Fitting an antibody to an arsenate reductase family protein

A helical methionine, a greasy side chain among charged neighbours, lay at the heart of the site. The target was an arsenate reductase family protein from Treponema, and the binder was an antibody Fv. Every structure described here, and every gain, loss or tie, was computed rather than measured.

Target sequence: MIQIFGTTKNFDTKKAQMWFKERRIPFQFVDLKEKTMSRGEFESVVDSLARTAGSRADAVALLADKKSKDYASFAYLDDADKEEKLFENQFLLRLPVCRNGKNATTCGLEMKIWESWR

Starting binder: VH: QVQLQQSGPRLVRPSQTLSLTCAISGDSVSSSSAIWSWIRQSPSRGLEWLGRTLYSSRWIDDYAVSVKSRITVNPDTSRNQFTLQLNSVTPEDTALYYCARREPLLTESEELKMYWGQGTLVTVSS VL: QSALTQPASVSGSPGQSITISCTGTSSDVGYLDDVSWYQQHPDKAPKVLLYEVDNRASGVSSRFSGSKSGNTASLTISGLQAEDQADYHCSSFTDSGLYVFGGGTKLTVL

Structure prediction before any mutation:
Amino acid sequence: MIQIFGTTKNFDTKKAQMWFKERRIPFQFVDLKEKTMSRGEFESVVDSLARTAGSRADAVALLADKKSKDYASFAYLDDADKEEKLFENQFLLRLPVCRNGKNATTCGLEMKIWESWR
Amino acid sequence: QVQLQQSGPRLVRPSQTLSLTCAISGDSVSSSSAIWSWIRQSPSRGLEWLGRTLYSSRWIDDYAVSVKSRITVNPDTSRNQFTLQLNSVTPEDTALYYCARREPLLTESEELKMYWGQGTLVTVSS
Amino acid sequence: QSALTQPASVSGSPGQSITISCTGTSSDVGYLDDVSWYQQHPDKAPKVLLYEVDNRASGVSSRFSGSKSGNTASLTISGLQAEDQADYHCSSFTDSGLYVFGGGTKLTVL
Repeated sequence: MIQIFGTTKNFDTKKAQMWFKERRIPFQFVDLKEKTMSRGEFESVVDSLARTAGSRADAVALLADKKSKDYASFAYLDDADKEEKLFENQFLLRLPVCRNGKNATTCGLEMKIWESWR
Repeated sequence: QVQLQQSGPRLVRPSQTLSLTCAISGDSVSSSSAIWSWIRQSPSRGLEWLGRTLYSSRWIDDYAVSVKSRITVNPDTSRNQFTLQLNSVTPEDTALYYCARREPLLTESEELKMYWGQGTLVTVSS
Repeated sequence: QSALTQPASVSGSPGQSITISCTGTSSDVGYLDDVSWYQQHPDKAPKVLLYEVDNRASGVSSRFSGSKSGNTASLTISGLQAEDQADYHCSSFTDSGLYVFGGGTKLTVL
């Protein structure tokens, strides 16, 4: 089951939904304004990205939205505090966060990776 | 450079199957950069999207709810064309039928391009 | 009849601006930003003007612009010219993954 985490007003979240719908790829949309990721979901996202990024710190760096107004205060935290801060404020995530089960995760628009998820 | 050439009957009897063909030049029907659609137009209903097919690792078909039980859009890679079949037609199916090509959403194309066939006026009458 | 509602006709004088509305449900228009606009002259196939609400198709004049607020998308034609006299259609890629059209608007340039 593919999941798209984002917000209804985030432009890239809308584009991701259009991309999957046009290709008839089923997904669950999770509006972060209604429900944030559980601790288990968030840890699975970080674990999945860490496998390709090389470390949890690198995965957390990929997940953080550098354009967010909260990014400056986030960027000075140590690595453990950064990961916890993202979990506490999931609007700081680089949206959309898309999952294909526990082992495949993207953040932002990643159409070439999504093509492989069919 | 893409061109779409339509062919098919202009008169069909009620209860019969309407079959139209759209021949493609300048592109392949199996192109992952194309959506192949059928759209019709009548004075009473305006433009009406009927359905489409596209190739993305497999053939993906979608049809308008109003015709879903009666319609098939079939790609034909050997002839480089796609067809419309609309079963059990009634006079309400009288319309100007177009085939069309467009790009899928979120392509890296700089600009959207859309190509239309010349149109086929089909009358469904006794 | 049509999933999207457009005015049946609008008119304007050369040089003026006009706006054509396209209204649907939140499912058909409000949630996604994939509304397109088409111009159709008599006896010709429609021509795409705008896609994704406000992106102009190749070769389309900057006099054509688009916007969306809530469940209503709008096409604005500024500096109206005689050749703008045509039918205008909106369409949307809906939340259910289907395409729908509006009923069309006849623009008369007086």

Numbering runs sequentially along each chain, not by an antibody scheme. Binder residues are marked VH or VL, and unmarked residues belong to the target. At the start, VH L105, VL L32 and VL F93 gathered around the methionine, M18, while binder aspartates formed salt bridges with K14, K21 and R24. Each candidate was made from the best design so far, the incumbent, and compared with it.

The first candidate was VH I35→V + VL D95→N. The isoleucine had rested against E22, and the aspartate had held K21 through a salt bridge and a backbone hydrogen bond. The binder bearing these changes was predicted to stick better, and became the incumbent. The shorter valine only grazed E22, while the neutral asparagine kept the hydrogen bond without the salt bridge. Elsewhere, VH R102 paired with E22. Trimming the isoleucine may have made room for this pairing, but neither change was tested alone.

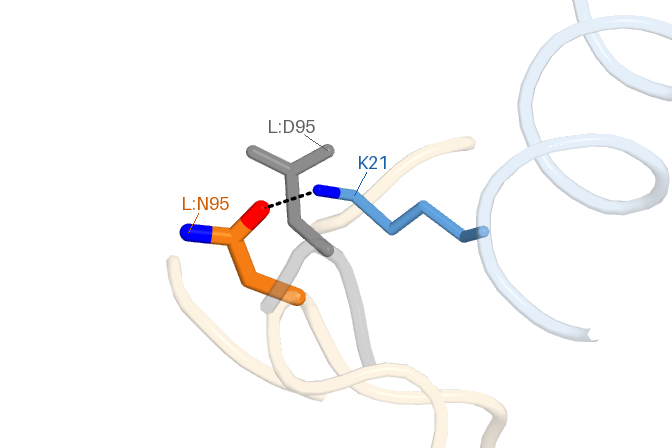
VL D95→N beside target K21, with the old side chain in gray, the new one in orange and the target residue in blue. The close-ups each come from a single predicted structure, whose polar contacts are dashed; the text follows the consensus of the predictions, so the two can differ.

VL G97→D replaced a glycine that had just brushed K21. This change likely made a looser binder, according to the prediction. The aspartate lay against K21 without forming a salt bridge, and VH S57 lost its hydrogen bond to E115. Other contacts were gained, so the cause was unclear, though the loop may have needed glycine's flexibility.

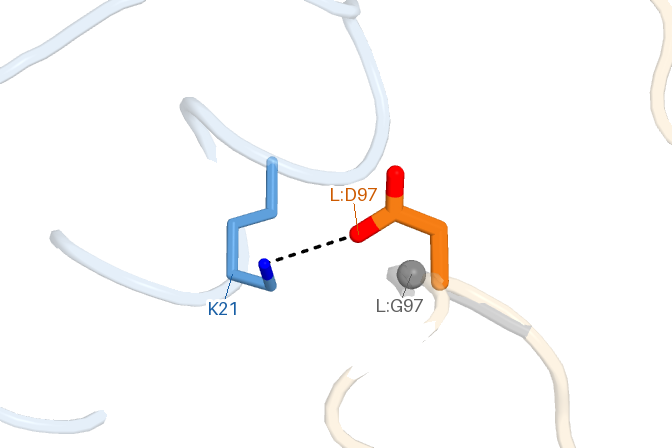
VL G97→D beside target K21.

In VL Y31→Q + VL L32→R, the original tyrosine had scarcely reached K21, and the leucine had covered Q17 and M18. The sequence containing this pair was computed to bind more loosely. The glutamine made no lasting contact, and the arginine placed its positive charge near that of K21. Trading hydrophobic cover for repulsion was a plausible cause, although the glutamine may have contributed.

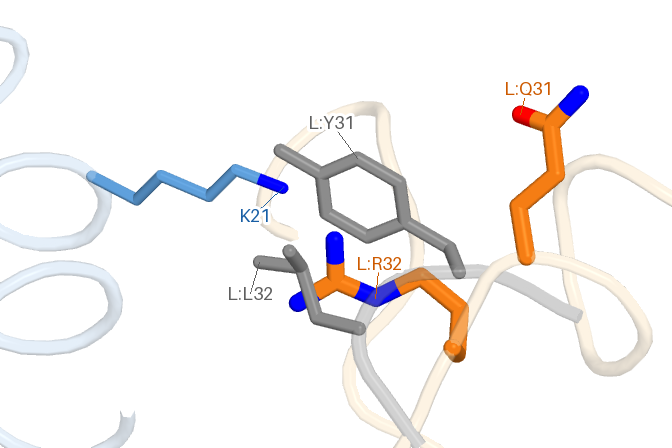
VL Y31→Q + VL L32→R near target K21, with the old binder laid onto the new pose.

Next came VL E52→Y + VL Y99→P. The glutamate had leaned on F11, and the outgoing tyrosine had lightly touched E22. Introducing both changes was expected to lower binding. The new tyrosine met F11 and K14, but the proline had no steady partner, and contacts with K15, M18 and K21 were lost elsewhere. Proline may have distorted the third VL loop, though the two effects could not be separated.

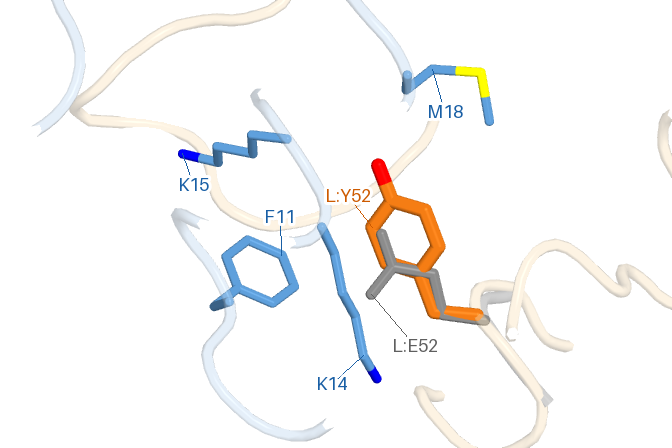
VL E52→Y with target F11, K14, K15 and M18, the old binder superimposed on the new pose.

VL F93→D replaced a ring that had spanned M18, K21 and E22. The binder bearing it was predicted to stick far worse than the incumbent. The aspartate gained a salt bridge and a backbone hydrogen bond with K21, but gave up the ring's packing. Lysine and glutamate have hydrocarbon stems, which can join a methionine in one nonpolar surface. An exposed ion pair was apparently a poor substitute for covering it.

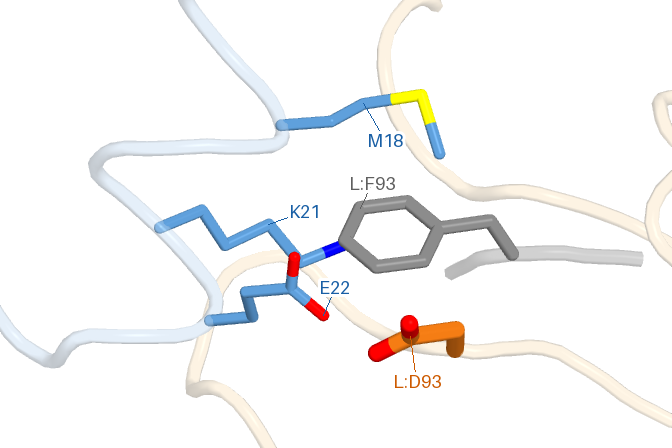
VL F93→D with target M18, K21 and E22.

VH L54→P + VL F93→L changed the same ring, along with a leucine that had lain against E22 and R23. In the modelling, this pair made a much looser binder. No reliable arrangement of the complex emerged, so contacts could not explain the result. A proline-strained loop, reduced cover over M18, or both could have been responsible.

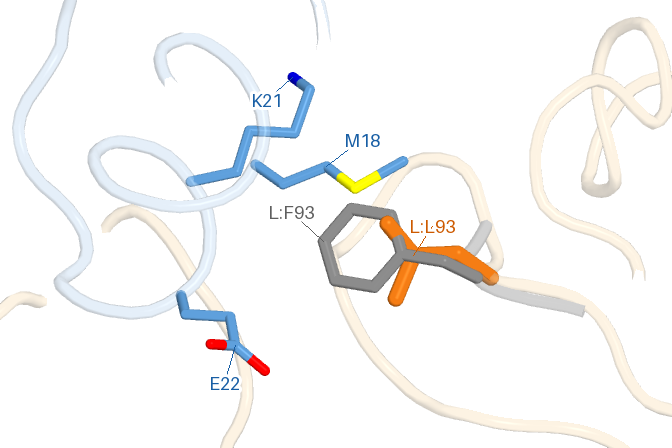
VL F93→L with target M18, K21 and E22, the variant laid onto the earlier design's pose.

VL L32→H changed only the leucine over Q17 and M18. The sequence containing it was predicted to bind more loosely. The histidine hydrogen-bonded to K21 instead, and VL D34 also lost touch with M18. Like the earlier arginine, this suggested that the position was better used for nonpolar packing than for a polar group.

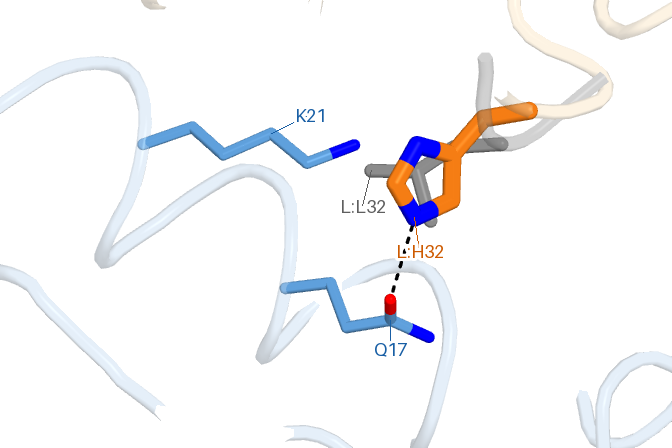
VL L32→H with target Q17 and K21, the old binder laid onto the new pose.

VL F93→W enlarged the ring lying across M18, K21 and E22. Introducing it was computed to lower binding. Tryptophan retained only the contact with E22, and VL L32 came away from Q17. Being aromatic was evidently not enough, and the larger ring probably could not settle into the same space.

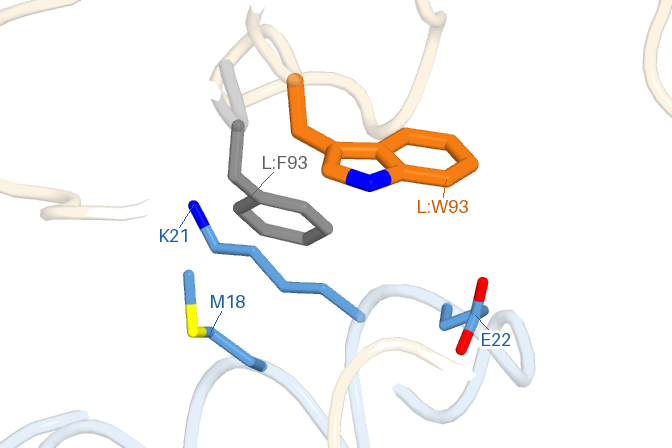
VL F93→W with target M18, K21 and E22.

VH S57→N + VL F93→R altered that phenylalanine together with a serine that had hydrogen-bonded to E115. The resulting binder was predicted to stick worse than the incumbent. The asparagine shifted to R118. The arginine lay along M18 and formed a salt bridge with E22, but left K21. Its long stem may have replaced the ring only in part, and the lost serine bond may also have mattered.

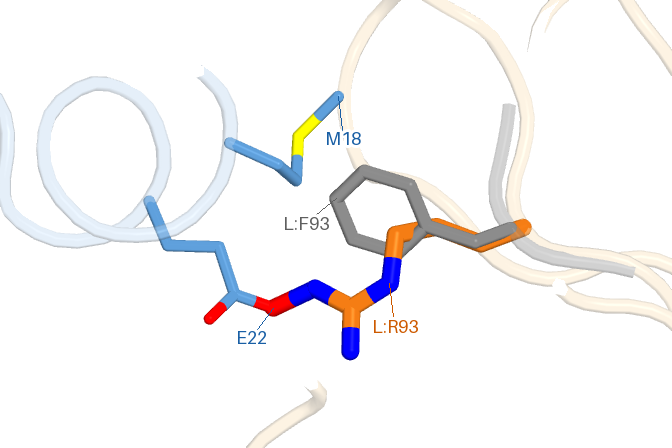
VL F93→R with target M18 and E22, the old binder superimposed on the new pose.

VL L32→R + VL F93→I changed both the leucine on Q17 and M18 and the ring on M18, K21 and E22. By the prediction, this likely made a far looser binder. The arginine hydrogen-bonded to Q17, and the isoleucine reached only M18. Thinning the cover of the helix from both sides could account for the size of the drop.

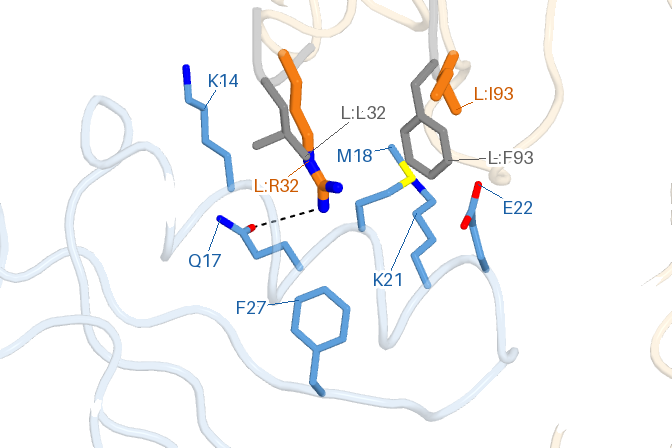
VL L32→R + VL F93→I among target residues including Q17, M18, K21 and E22.

VH D61→Y + VH S109→A changed residues that had made no persistent contact with the target. The sequence containing them was computed to bind with about the same tightness, and the incumbent stayed. Neither new side chain engaged the target. Contacts shifted elsewhere, but gains and losses seemed to cancel.

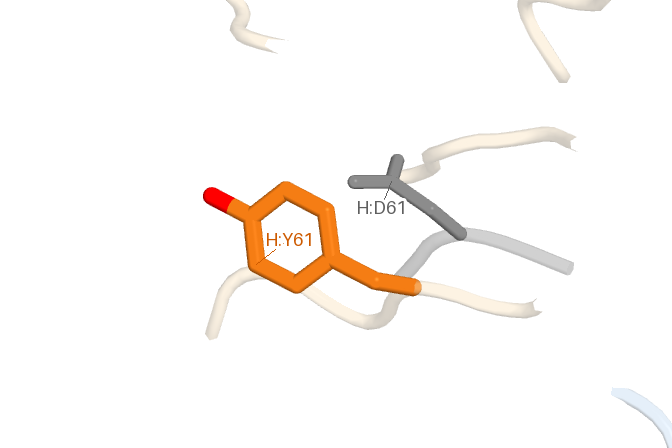
VH D61→Y, with no target residue close enough to be drawn.

In VH L105→E + VL F93→M, both outgoing residues had touched M18, and the ring had also met K21 and E22. Introducing the pair was expected to lower binding. The glutamate lay against W19 and paired with R23, but sat near the negative E22. The new methionine kept M18 and E22 while missing K21. Either charge repulsion or the less complete packing may have outweighed the salt bridge.

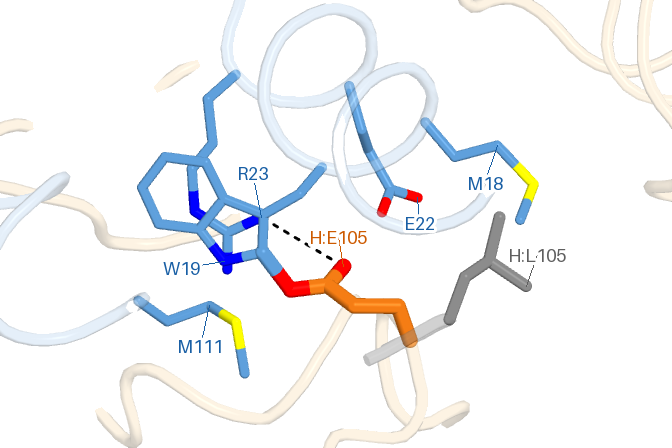
VH L105→E with target M18, W19, E22, R23 and M111.

VH L105→P changed the same leucine on M18, this time alone. The binder bearing it was predicted to stick better, and took over as incumbent. The backbone at this position now hydrogen-bonded to K15, presumably through its carbonyl, since proline has no amide hydrogen. VH E108 settled against F11, and VL Y31 formed a hydrogen bond with Q17. Proline may have held the third VH loop in a shape suited to the helix.

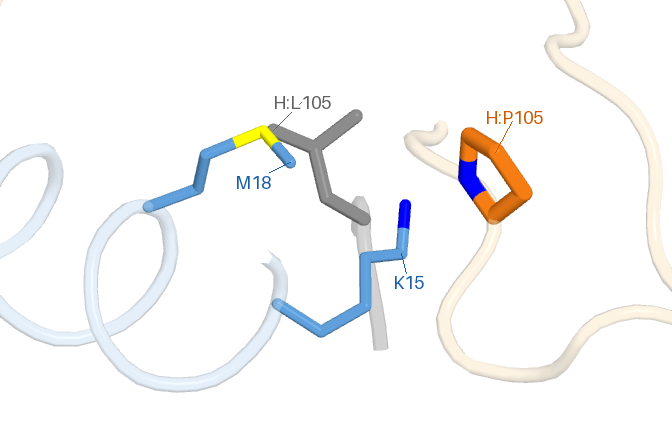
VH L105→P with target K15 and M18.

VL Y31→F + VL N95→D replaced the tyrosine on Q17 and the asparagine that shared a backbone hydrogen bond with K21. The prediction made this a tighter binder, and both changes were kept. The phenylalanine left Q17 and only skimmed K21. The restored aspartate kept the backbone bond without regaining its salt bridge, while VL D33 paired with K9. Extra negative charge may have suited this lysine-rich face, but the contacts did not show which change helped.

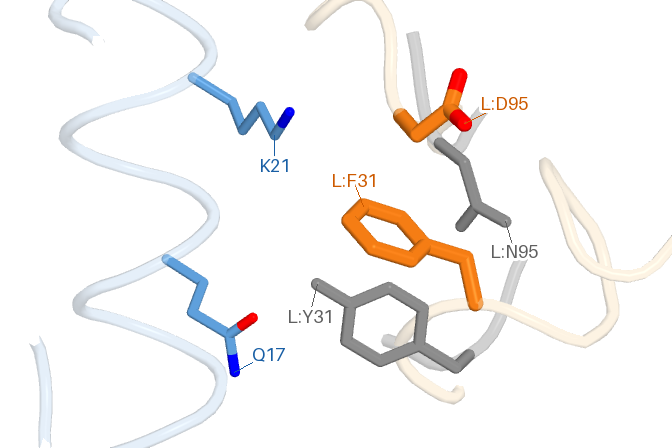
VL Y31→F + VL N95→D with target Q17 and K21.

That candidate was the best overall, and was predicted to bind far better than the start, with a confidently modelled interface. Its net changes were VH I35→V + VH L105→P + VL Y31→F.

Final binder: VH: QVQLQQSGPRLVRPSQTLSLTCAISGDSVSSSSAVWSWIRQSPSRGLEWLGRTLYSSRWIDDYAVSVKSRITVNPDTSRNQFTLQLNSVTPEDTALYYCARREPPLTESEELKMYWGQGTLVTVSS VL: QSALTQPASVSGSPGQSITISCTGTSSDVGFLDDVSWYQQHPDKAPKVLLYEVDNRASGVSSRFSGSKSGNTASLTISGLQAEDQADYHCSSFTDSGLYVFGGGTKLTVL

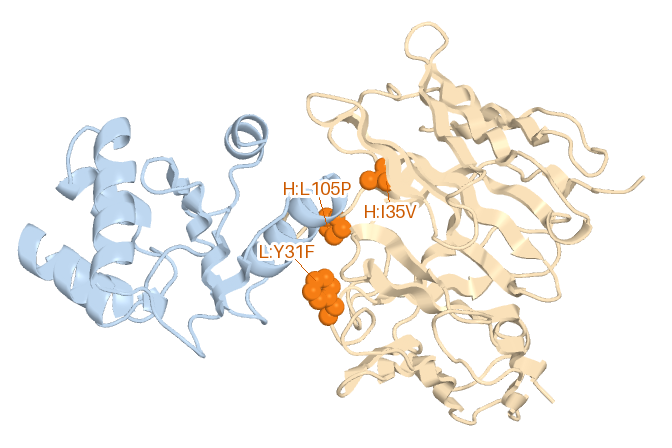
The whole final complex, with the target in pale blue, the binder in pale orange and side chains that differ from the start as orange spheres.

Above all, the predictions favored well-fitted nonpolar cover around M18, with phenylalanine at VL 93 reaching across to K21 and E22, and leucine at VL 32 extending to K14 and Q17. Around this core, the favored design had complementary charges: VL D33 faced K9 and K14, VL E52 faced K15, and VH R102 faced E22. The small polar VH S56 and VH S57 hydrogen-bonded to E115, while VH L54 and VH I60 rested on R23. Proline was preferred at VH 105. Valine at VH 35 and phenylalanine at VL 31 were supported only as members of pairs, and VL 95 kept its backbone bond as either aspartate or asparagine.

The predictions argued against polar or charged replacements at VL 32 and VL 93, a larger ring at VL 93, and aspartate in place of VL G97. Prolines at VH 54 and VL 99 were suspect, though never tested alone. On this target, a new hydrogen bond or salt bridge from VL 32 or VL 93 was not predicted to repay the packing it displaced.